Mutating a helical minibinder against CsoR

A lone phenylalanine, the only one in the chain, sits in a helix near the C-terminus of the target, the copper-sensing transcriptional repressor CsoR. Nothing here is assayed: every structure and every effect on binding is a model's prediction.

Target sequence: MAKQRTGAPAELHGSLDATTAGDVLTRLRRVEGQIQGIGRMIEQGRDCHAIAQQMGAAKAALERATVQLMTSSLVQCLKPGKNGAIDQQEIARLTDTFAKILG

Starting binder, 86 residues: SDEEYRRDTRRALRELADLLEEIAAGDTDPATRARQRRRLARIGRSLIRSEAREAGNPDFDDGSIERVARNFAELNRLLFGGDDDD

Predicted starting complex, target first:
């Protein structure tokens, strides 16, 4: 069987608004740059303590992107989609997922 | 420091996850709901402080603090404020 296409993320059209997606993507692009910079430090033979500090900074930046995603996703799920009904089970699933990601 | 930021942020998000699971698990009396509402506010302030510590960081965004504050104010209203006027 053909694998499902890996193009546009199908889940995003039902879960994130465009503002949240843009904010998270901007933060992720910054993390990408930080990771590339760490790679260059390693290639240049920079001090291992300096490399570890930059790894910590990149991890913190990714955690900020995760905070933005989590808080915005929770707001999105709690907005009344119909009659103000709030799906508490979906809230629990989202928070469990983000807690596992953050450790 | 970076280590302090990571620790404080991870703690705040874990506390948020625990609080939301508690709220989702069942109905609670009004006194418990008031404490949960205050807990949510404290968690939001803790995340705002963690974001603000990065003010010298090149990827810091003033809008990030405002968005966290706005998201937590809206969470408060959606979870606790629909039953009552201020």
């Amino acid at each position: 069987m053909a694998k499902q296409r890996t193009g546009a993320p199908a889940e995003l059209h039902g879960s994130l608004d465009a503002t949240t997606a843009g904010d998270v993507l901007t933060r992720l692009r910054r993390v990408e740059g930080q990771i590339q910079g760490i790679g260059r430090m390693i290639e240049q033979g920079r001090d291992c303590h300096a490399i570890a500090q930059q790894m910590g900074a990149a991890k913190a930046a990714l955690e900020r992107a995760t905070v933005q995603l989590m808080t915005s996703s929770l707001v999105q799920c709690l907005k009344p989609g119909k009659n103000g009904a709030i799906d508490q089970q979906e809230i629990a699933r989202l928070t469990d997922t983000f807690a596992k990601i953050l450790g | 420091s970076d280590e302090e930021y990571r620790r404080d942020t991870r703690r705040a998000l874990r506390e948020l996850a625990d609080l939301l699971e508690e709220i989702a698990a069942g109905d609670t009396d009004p006194a418990t709901r008031a404490r949960q509402r205050r807990r949510l506010a404290r968690i939001g302030r803790s995340l705002i402080r963690s974001e603000a510590r990065e003010a010298g960081n090149p990827d810091f965004d003033d809008g990030s603090i405002e968005r966290v504050a706005r998201n937590f104010a809206e969470l408060n209203r959606l979870l606790f404020g629909g039953d009552d006027d201020d």

Each trial mutates the incumbent, the best binder so far. The first incumbent is the starting design, which the model cannot place on CsoR with confidence.

Trial 1. E54K reverses a charge in binder helix 2, and L78G removes a side chain from helix 3. Neither original residue has dependable contacts. The variant is predicted to perform worse than the incumbent. Its placement is also uncertain; glycine may weaken the helix, but the two effects cannot be separated.

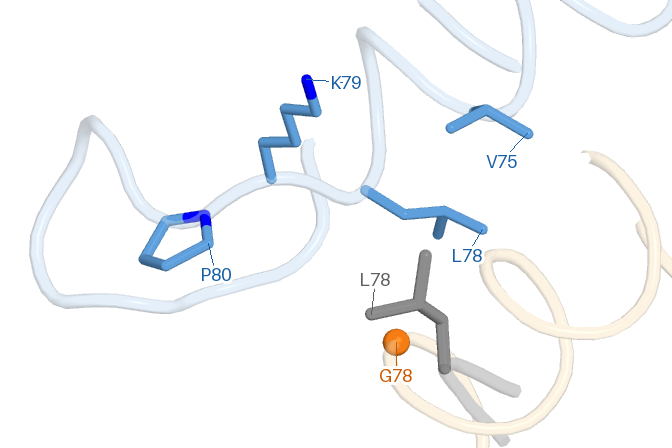
L78G near target V75, L78, K79 and P80, with the old side chain gray, the new one orange and target residues blue. In every panel, a dashed line is a polar contact in that particular model; the text goes by what most predictions agree on, which may be fewer bonds.

Trial 2. L78F puts an aromatic ring at the same helix 3 position, whose partners are still unknown. Predicted binding becomes weaker. No reliable pose emerges, so contacts offer no explanation.

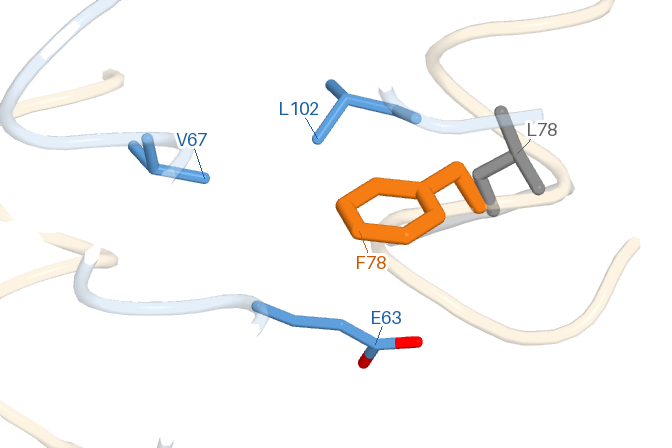
L78F near target E63, V67 and L102, with the old binder laid onto the new pose.

Trial 3. Y5F removes a hydroxyl in helix 1, and D59Q neutralizes a loop charge, both at positions without established contacts. The modelled interface is plausibly as stable as before. The binding mode stays unresolved, and the incumbent remains.

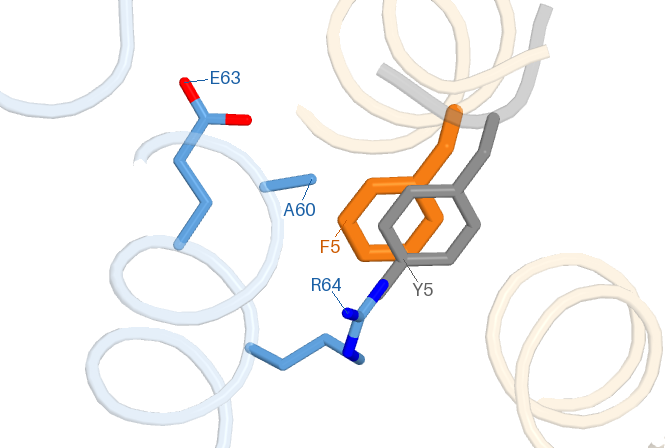
Y5F near target A60, E63 and R64.

Trial 4. E54Q in helix 2 and N71H in helix 3 exchange polar residues with no known partners. This variant is predicted to do worse than the incumbent. It too lacks a trustworthy pose, leaving the cause open.

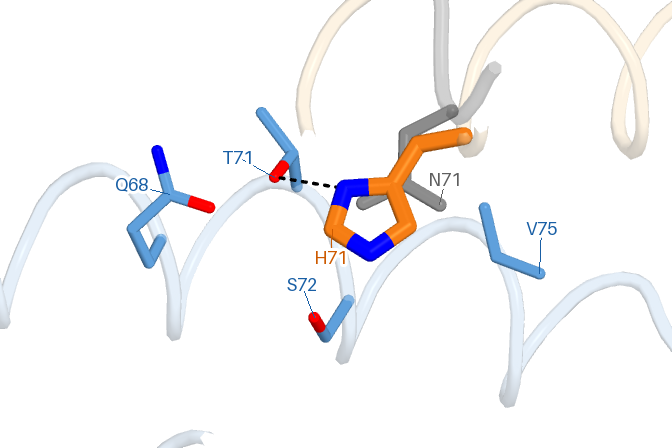
N71H near target Q68, T71, S72 and V75.

Trial 5. R67F replaces a helix 3 arginine, as yet without defined contacts, with a hydrophobic ring. The binder is expected to be neither tighter nor weaker. The ring does not settle the docking and is not kept.

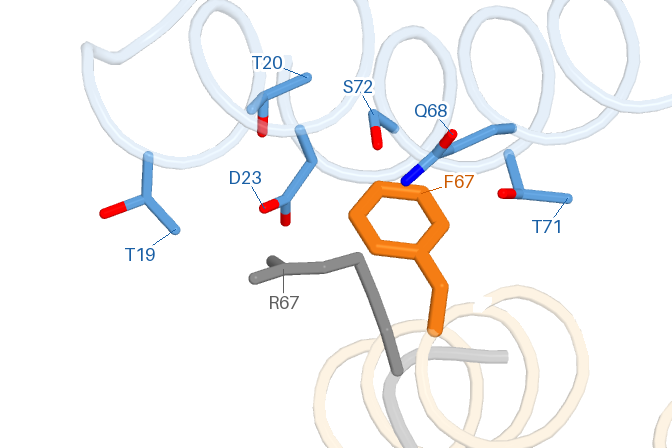
R67F near target T19, T20, D23, Q68, T71 and S72.

Trial 6. D2E lengthens an acidic side chain of uncertain contacts at the start of helix 1. Computed interface stability is about unchanged. The pose remains doubtful, and the starting design stays in place.

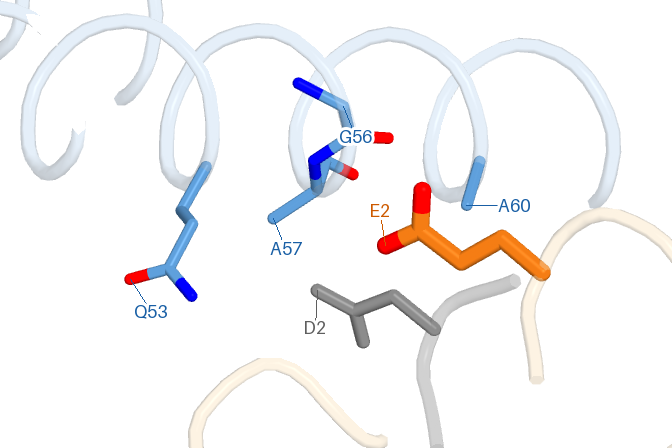
D2E near target Q53, G56, A57 and A60.

Trial 7. A17L enlarges a helix 1 alanine that has no assignable partner. The variant is predicted to outperform the incumbent and replaces it. A confident pose appears, with the leucine nestled against target M70, T95, F98, A99 and L102. It probably fills a hydrophobic patch that alanine is too short to reach, anchoring the helix.

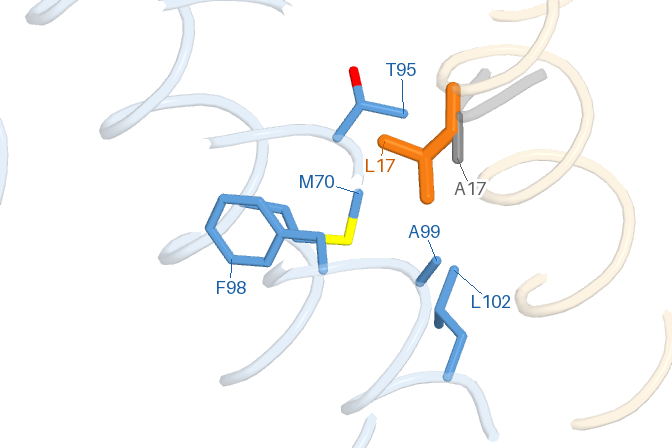
A17L near target M70, T95, F98, A99 and L102.

Trial 8. E21I changes a helix 1 glutamate resting on target T95, and F72Y adds a hydroxyl to a helix 3 ring that grazes target T71. The binder becomes weaker in the prediction. The pose turns uncertain again, and neither mutation can be singled out as the cause.

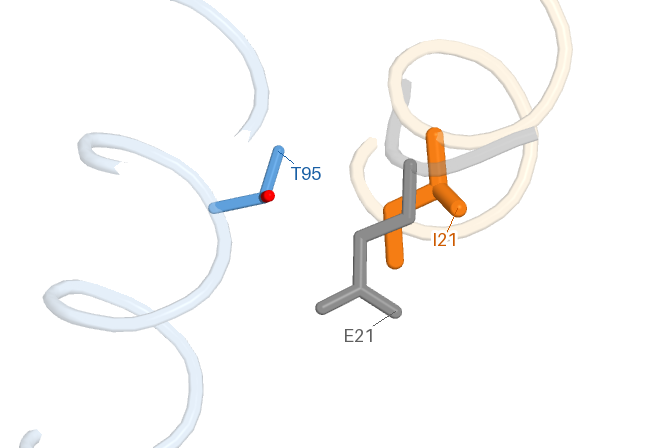
E21I near target T95.

Trial 9. R6D reverses a helix 1 charge lying against target A60 and the like-charged K59. E51Q neutralizes a helix 2 glutamate paired with target R64. The computed interface is plausibly less stable. Binder D6 forms a salt bridge with K59 but sits near the target's acidic E63, while binder Q51 only brushes R64 and V67. Trading one repulsion for another while losing the R64 bridge may explain the decline.

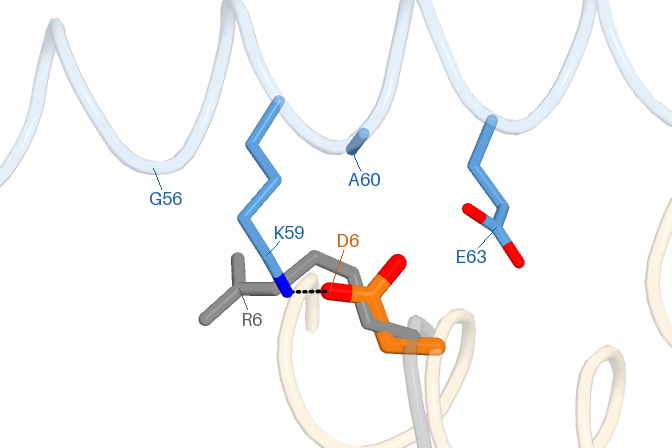
R6D near target G56, K59, A60 and E63.

Trial 10. R6V shortens the same arginine beside target K59 and A60, and F72H replaces the ring skimming target T71. Predicted performance falls below the incumbent's. The valine meets target E63 and R64, the histidine finds no lasting partner, and binder D2 leaves target G56 and A57 for R64. The start of helix 1 seems to seat differently, through either mutation.

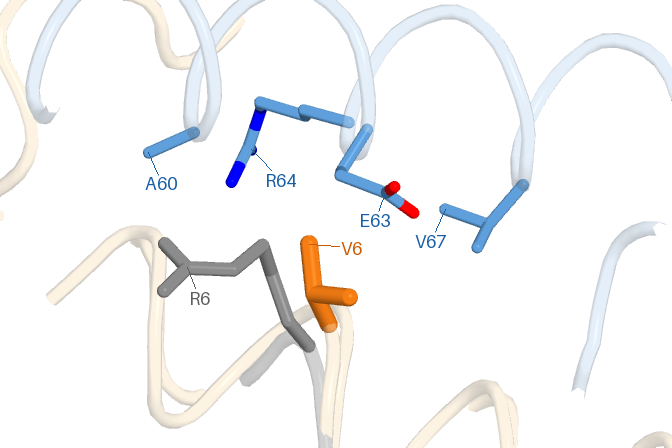
R6V near target A60, E63, R64 and V67, with the old binder laid onto the new pose.

Trial 11. A24M extends a helix 1 alanine that touches target I91 and makes a backbone hydrogen bond to Q88. R67S trims an arginine lying on target Q68, near the like-charged R27. The binder is predicted to become much tighter, and both mutations carry forward. Methionine lies against Q88 and I91, serine lightly touches target D23 and Q68, and binder E21 loses T95. Added nonpolar packing and relief of repulsion could both contribute, though R67F also removed that charge, to no effect in the poorly docked starting design.

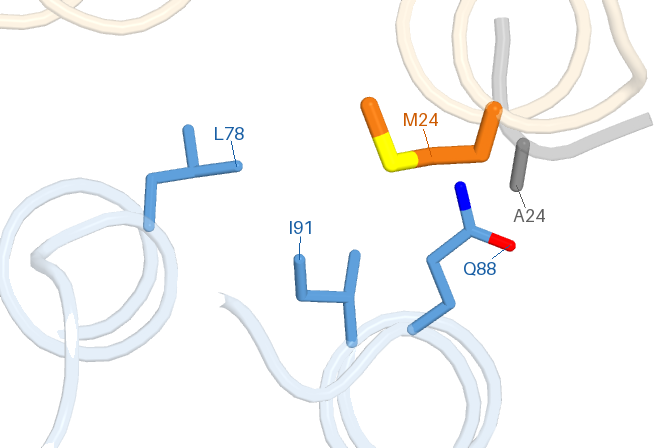
A24M near target L78, Q88 and I91.

Trial 12. R6V returns, now with E21R. Binder R6 lies against target K59, A60 and E63, while E21 has no steady partner. The modelled interface is plausibly more stable, and this variant becomes the incumbent. Valine contacts A60 and E63 without repelling K59; arginine forms a salt bridge with target D96 and a hydrogen bond to the T95 backbone. Binder D62 gains bridges to target R30 and R64, as binder E54 loses R64. Better charge matching is a likely reason, but R6V was also in a losing pair in trial 10, so its own worth is unclear.

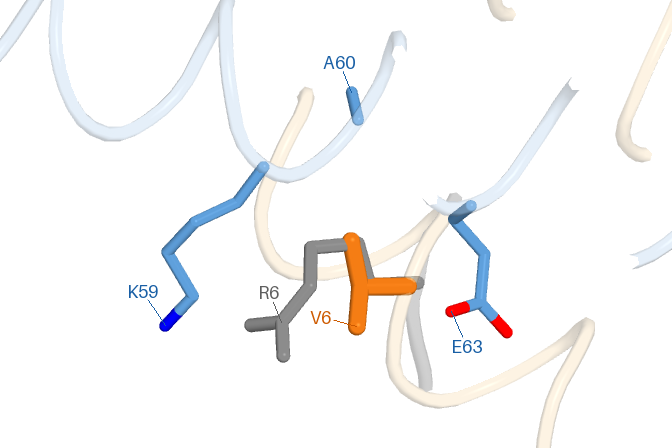
R6V near target K59, A60 and E63.

Trial 13. L17R and L20Y alter two helix 1 leucines, the first touching target M70, L74, T95, F98 and A99, the second L74. The variant is predicted to perform far worse. Tyrosine reaches M70 and L74, but arginine contacts only A99 and L102. A charge probably suits this greasy patch poorly, although the tyrosine may share the cost.

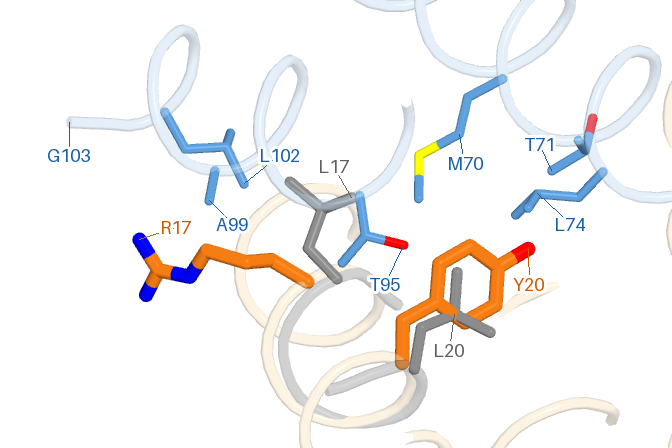
L17R and L20Y near target M70, L74, T95, A99 and L102, with the old binder laid onto the new pose.

Trial 14. L78K puts a charge in place of the helix 3 leucine covering target V75, L78 and K79. Expected binding becomes weaker. Lysine retains only target L78, and binder D62 loses its bridges to target R30 and R64. With glycine and phenylalanine also in losing variants earlier, leucine's size and nonpolar character both seem to matter.

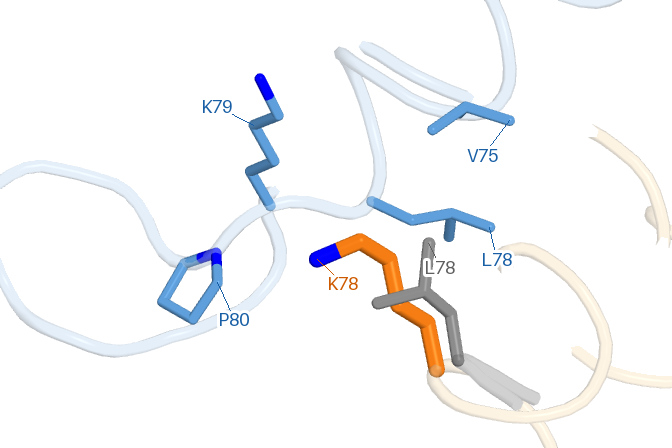
L78K near target V75, L78, K79 and P80.

Trial 15. T9N replaces a helix 1 threonine that hydrogen-bonds to target E63 and touches V67. L75D replaces a helix 3 leucine set against target L74 and V75. The predicted interface is much less stable. The pose shifts, leaving asparagine faintly touching V67 and aspartate grazing target P80 and I86. Burying a carboxylate on nonpolar residues is likely costly, and the lost hydrogen bond may add to that.

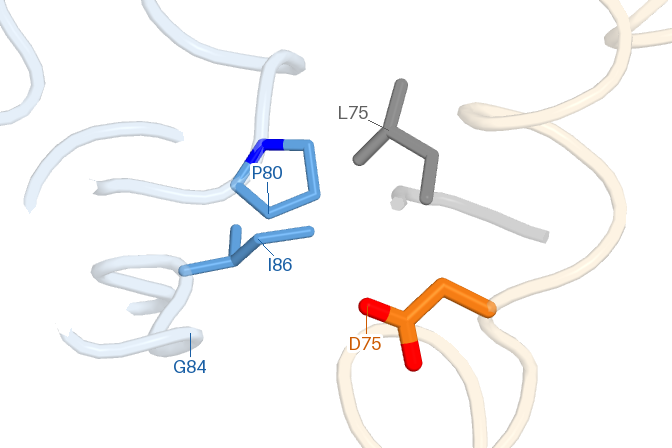
L75D near target P80, G84 and I86, with the old binder laid onto the new pose.

Trial 16. L79Y enlarges a helix 3 leucine in contact with target L78. In the model, the variant performs far worse than the incumbent. Tyrosine keeps that contact, yet binder T9 and R10 lose hydrogen bonds to target E63 and the I101 backbone, respectively. Local contacts do not explain this; the bulkier ring may disturb how the helices sit.

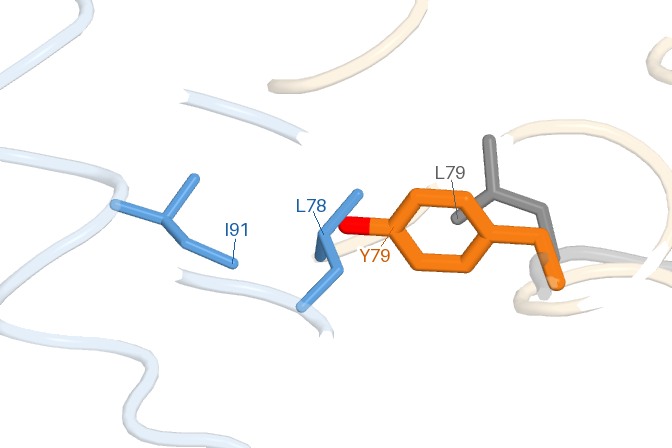
L79Y near target L78 and I91.

Trial 17. L13M changes a helix 1 leucine touching target V67, M70 and L102, while L17Y changes the one on the patch around target F98. The binder is predicted to become much weaker. Methionine keeps its partners and adds target T71, but tyrosine holds only T95 and A99, and binder R10 loses its hydrogen bonds to the target backbone. The tyrosine is the likelier culprit, perhaps too large and polar for the patch, though it is not tested alone.

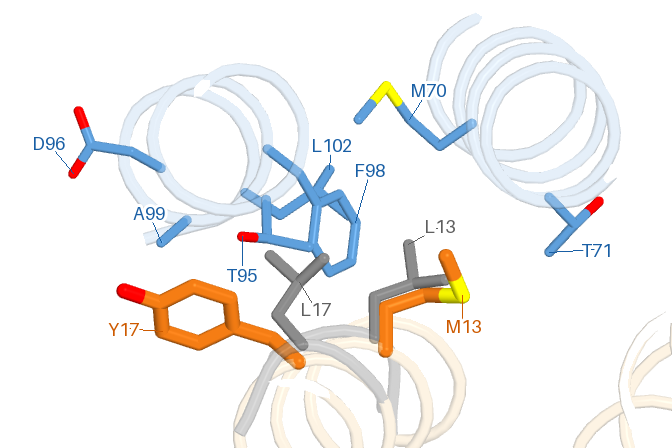
L13M and L17Y near target M70, T71, T95, F98, A99 and L102.

Trial 18. L20P and R21P place consecutive prolines in helix 1, where leucine touches target L74 and arginine engages T95 and D96. The computed interface is far less stable. Neither proline keeps a steady contact, and the pose moves. Lacking backbone amide hydrogens, the prolines probably distort the helix too.

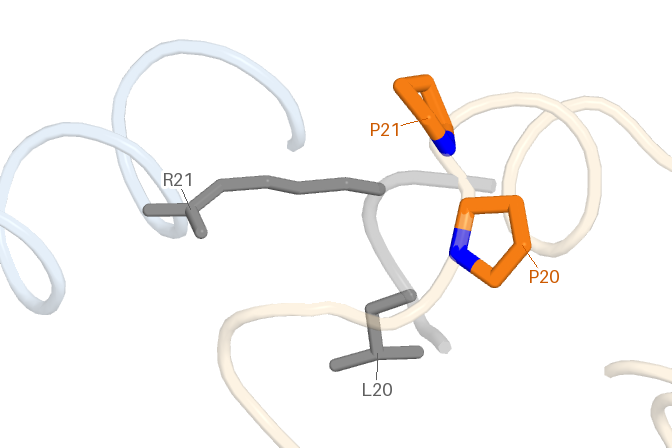
L20P and R21P, with the old binder laid onto the new pose and no target residue close enough to draw.

The best design is the incumbent from trial 12, carrying R6V, A17L, E21R, A24M and R67S. It has a confidently modelled interface and is predicted to bind far better than the start.

Final sequence: SDEEYVRDTRRALRELLDLLREIMAGDTDPATRARQRRRLARIGRSLIRSEAREAGNPDFDDGSIESVARNFAELNRLLFGGDDDD

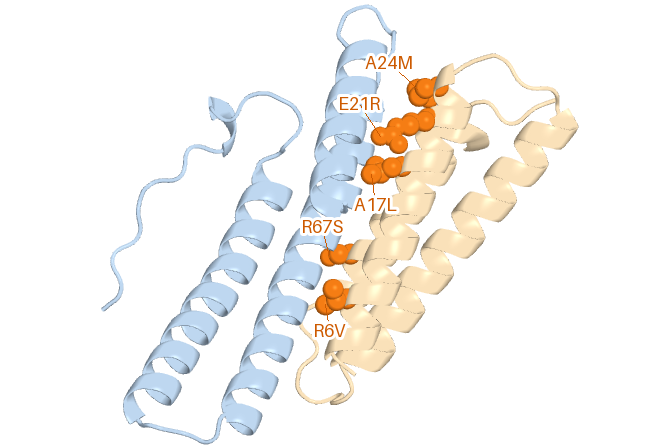
The final complex, target pale blue and binder pale orange, with side chains that differ from the start as orange spheres.

The predictions favor a nonpolar core of leucines from two binder helices. Binder L17, the only gain isolated by a single mutation, covers target M70, L74, T95, F98 and A99, flanked by binder L13, L16 and L20. In helix 3, binder L75, L78 and L79 cover the stretch containing target L74, V75 and L78. Methionine at binder position 24 appears to suit target Q88 and I91.

Around this core, the model favors matched polar groups: binder R21 for target D96, binder T9 and R10 for target E63, and binder E51 and D62 for target R64, with D62 also reaching R27 and R30. Small uncharged residues at binder positions 6 and 67 avoid like charges at target K59 and R27, though that evidence comes from paired mutations. The predictions argue against charges or aromatic rings in place of the core leucines, and against proline within helix 1.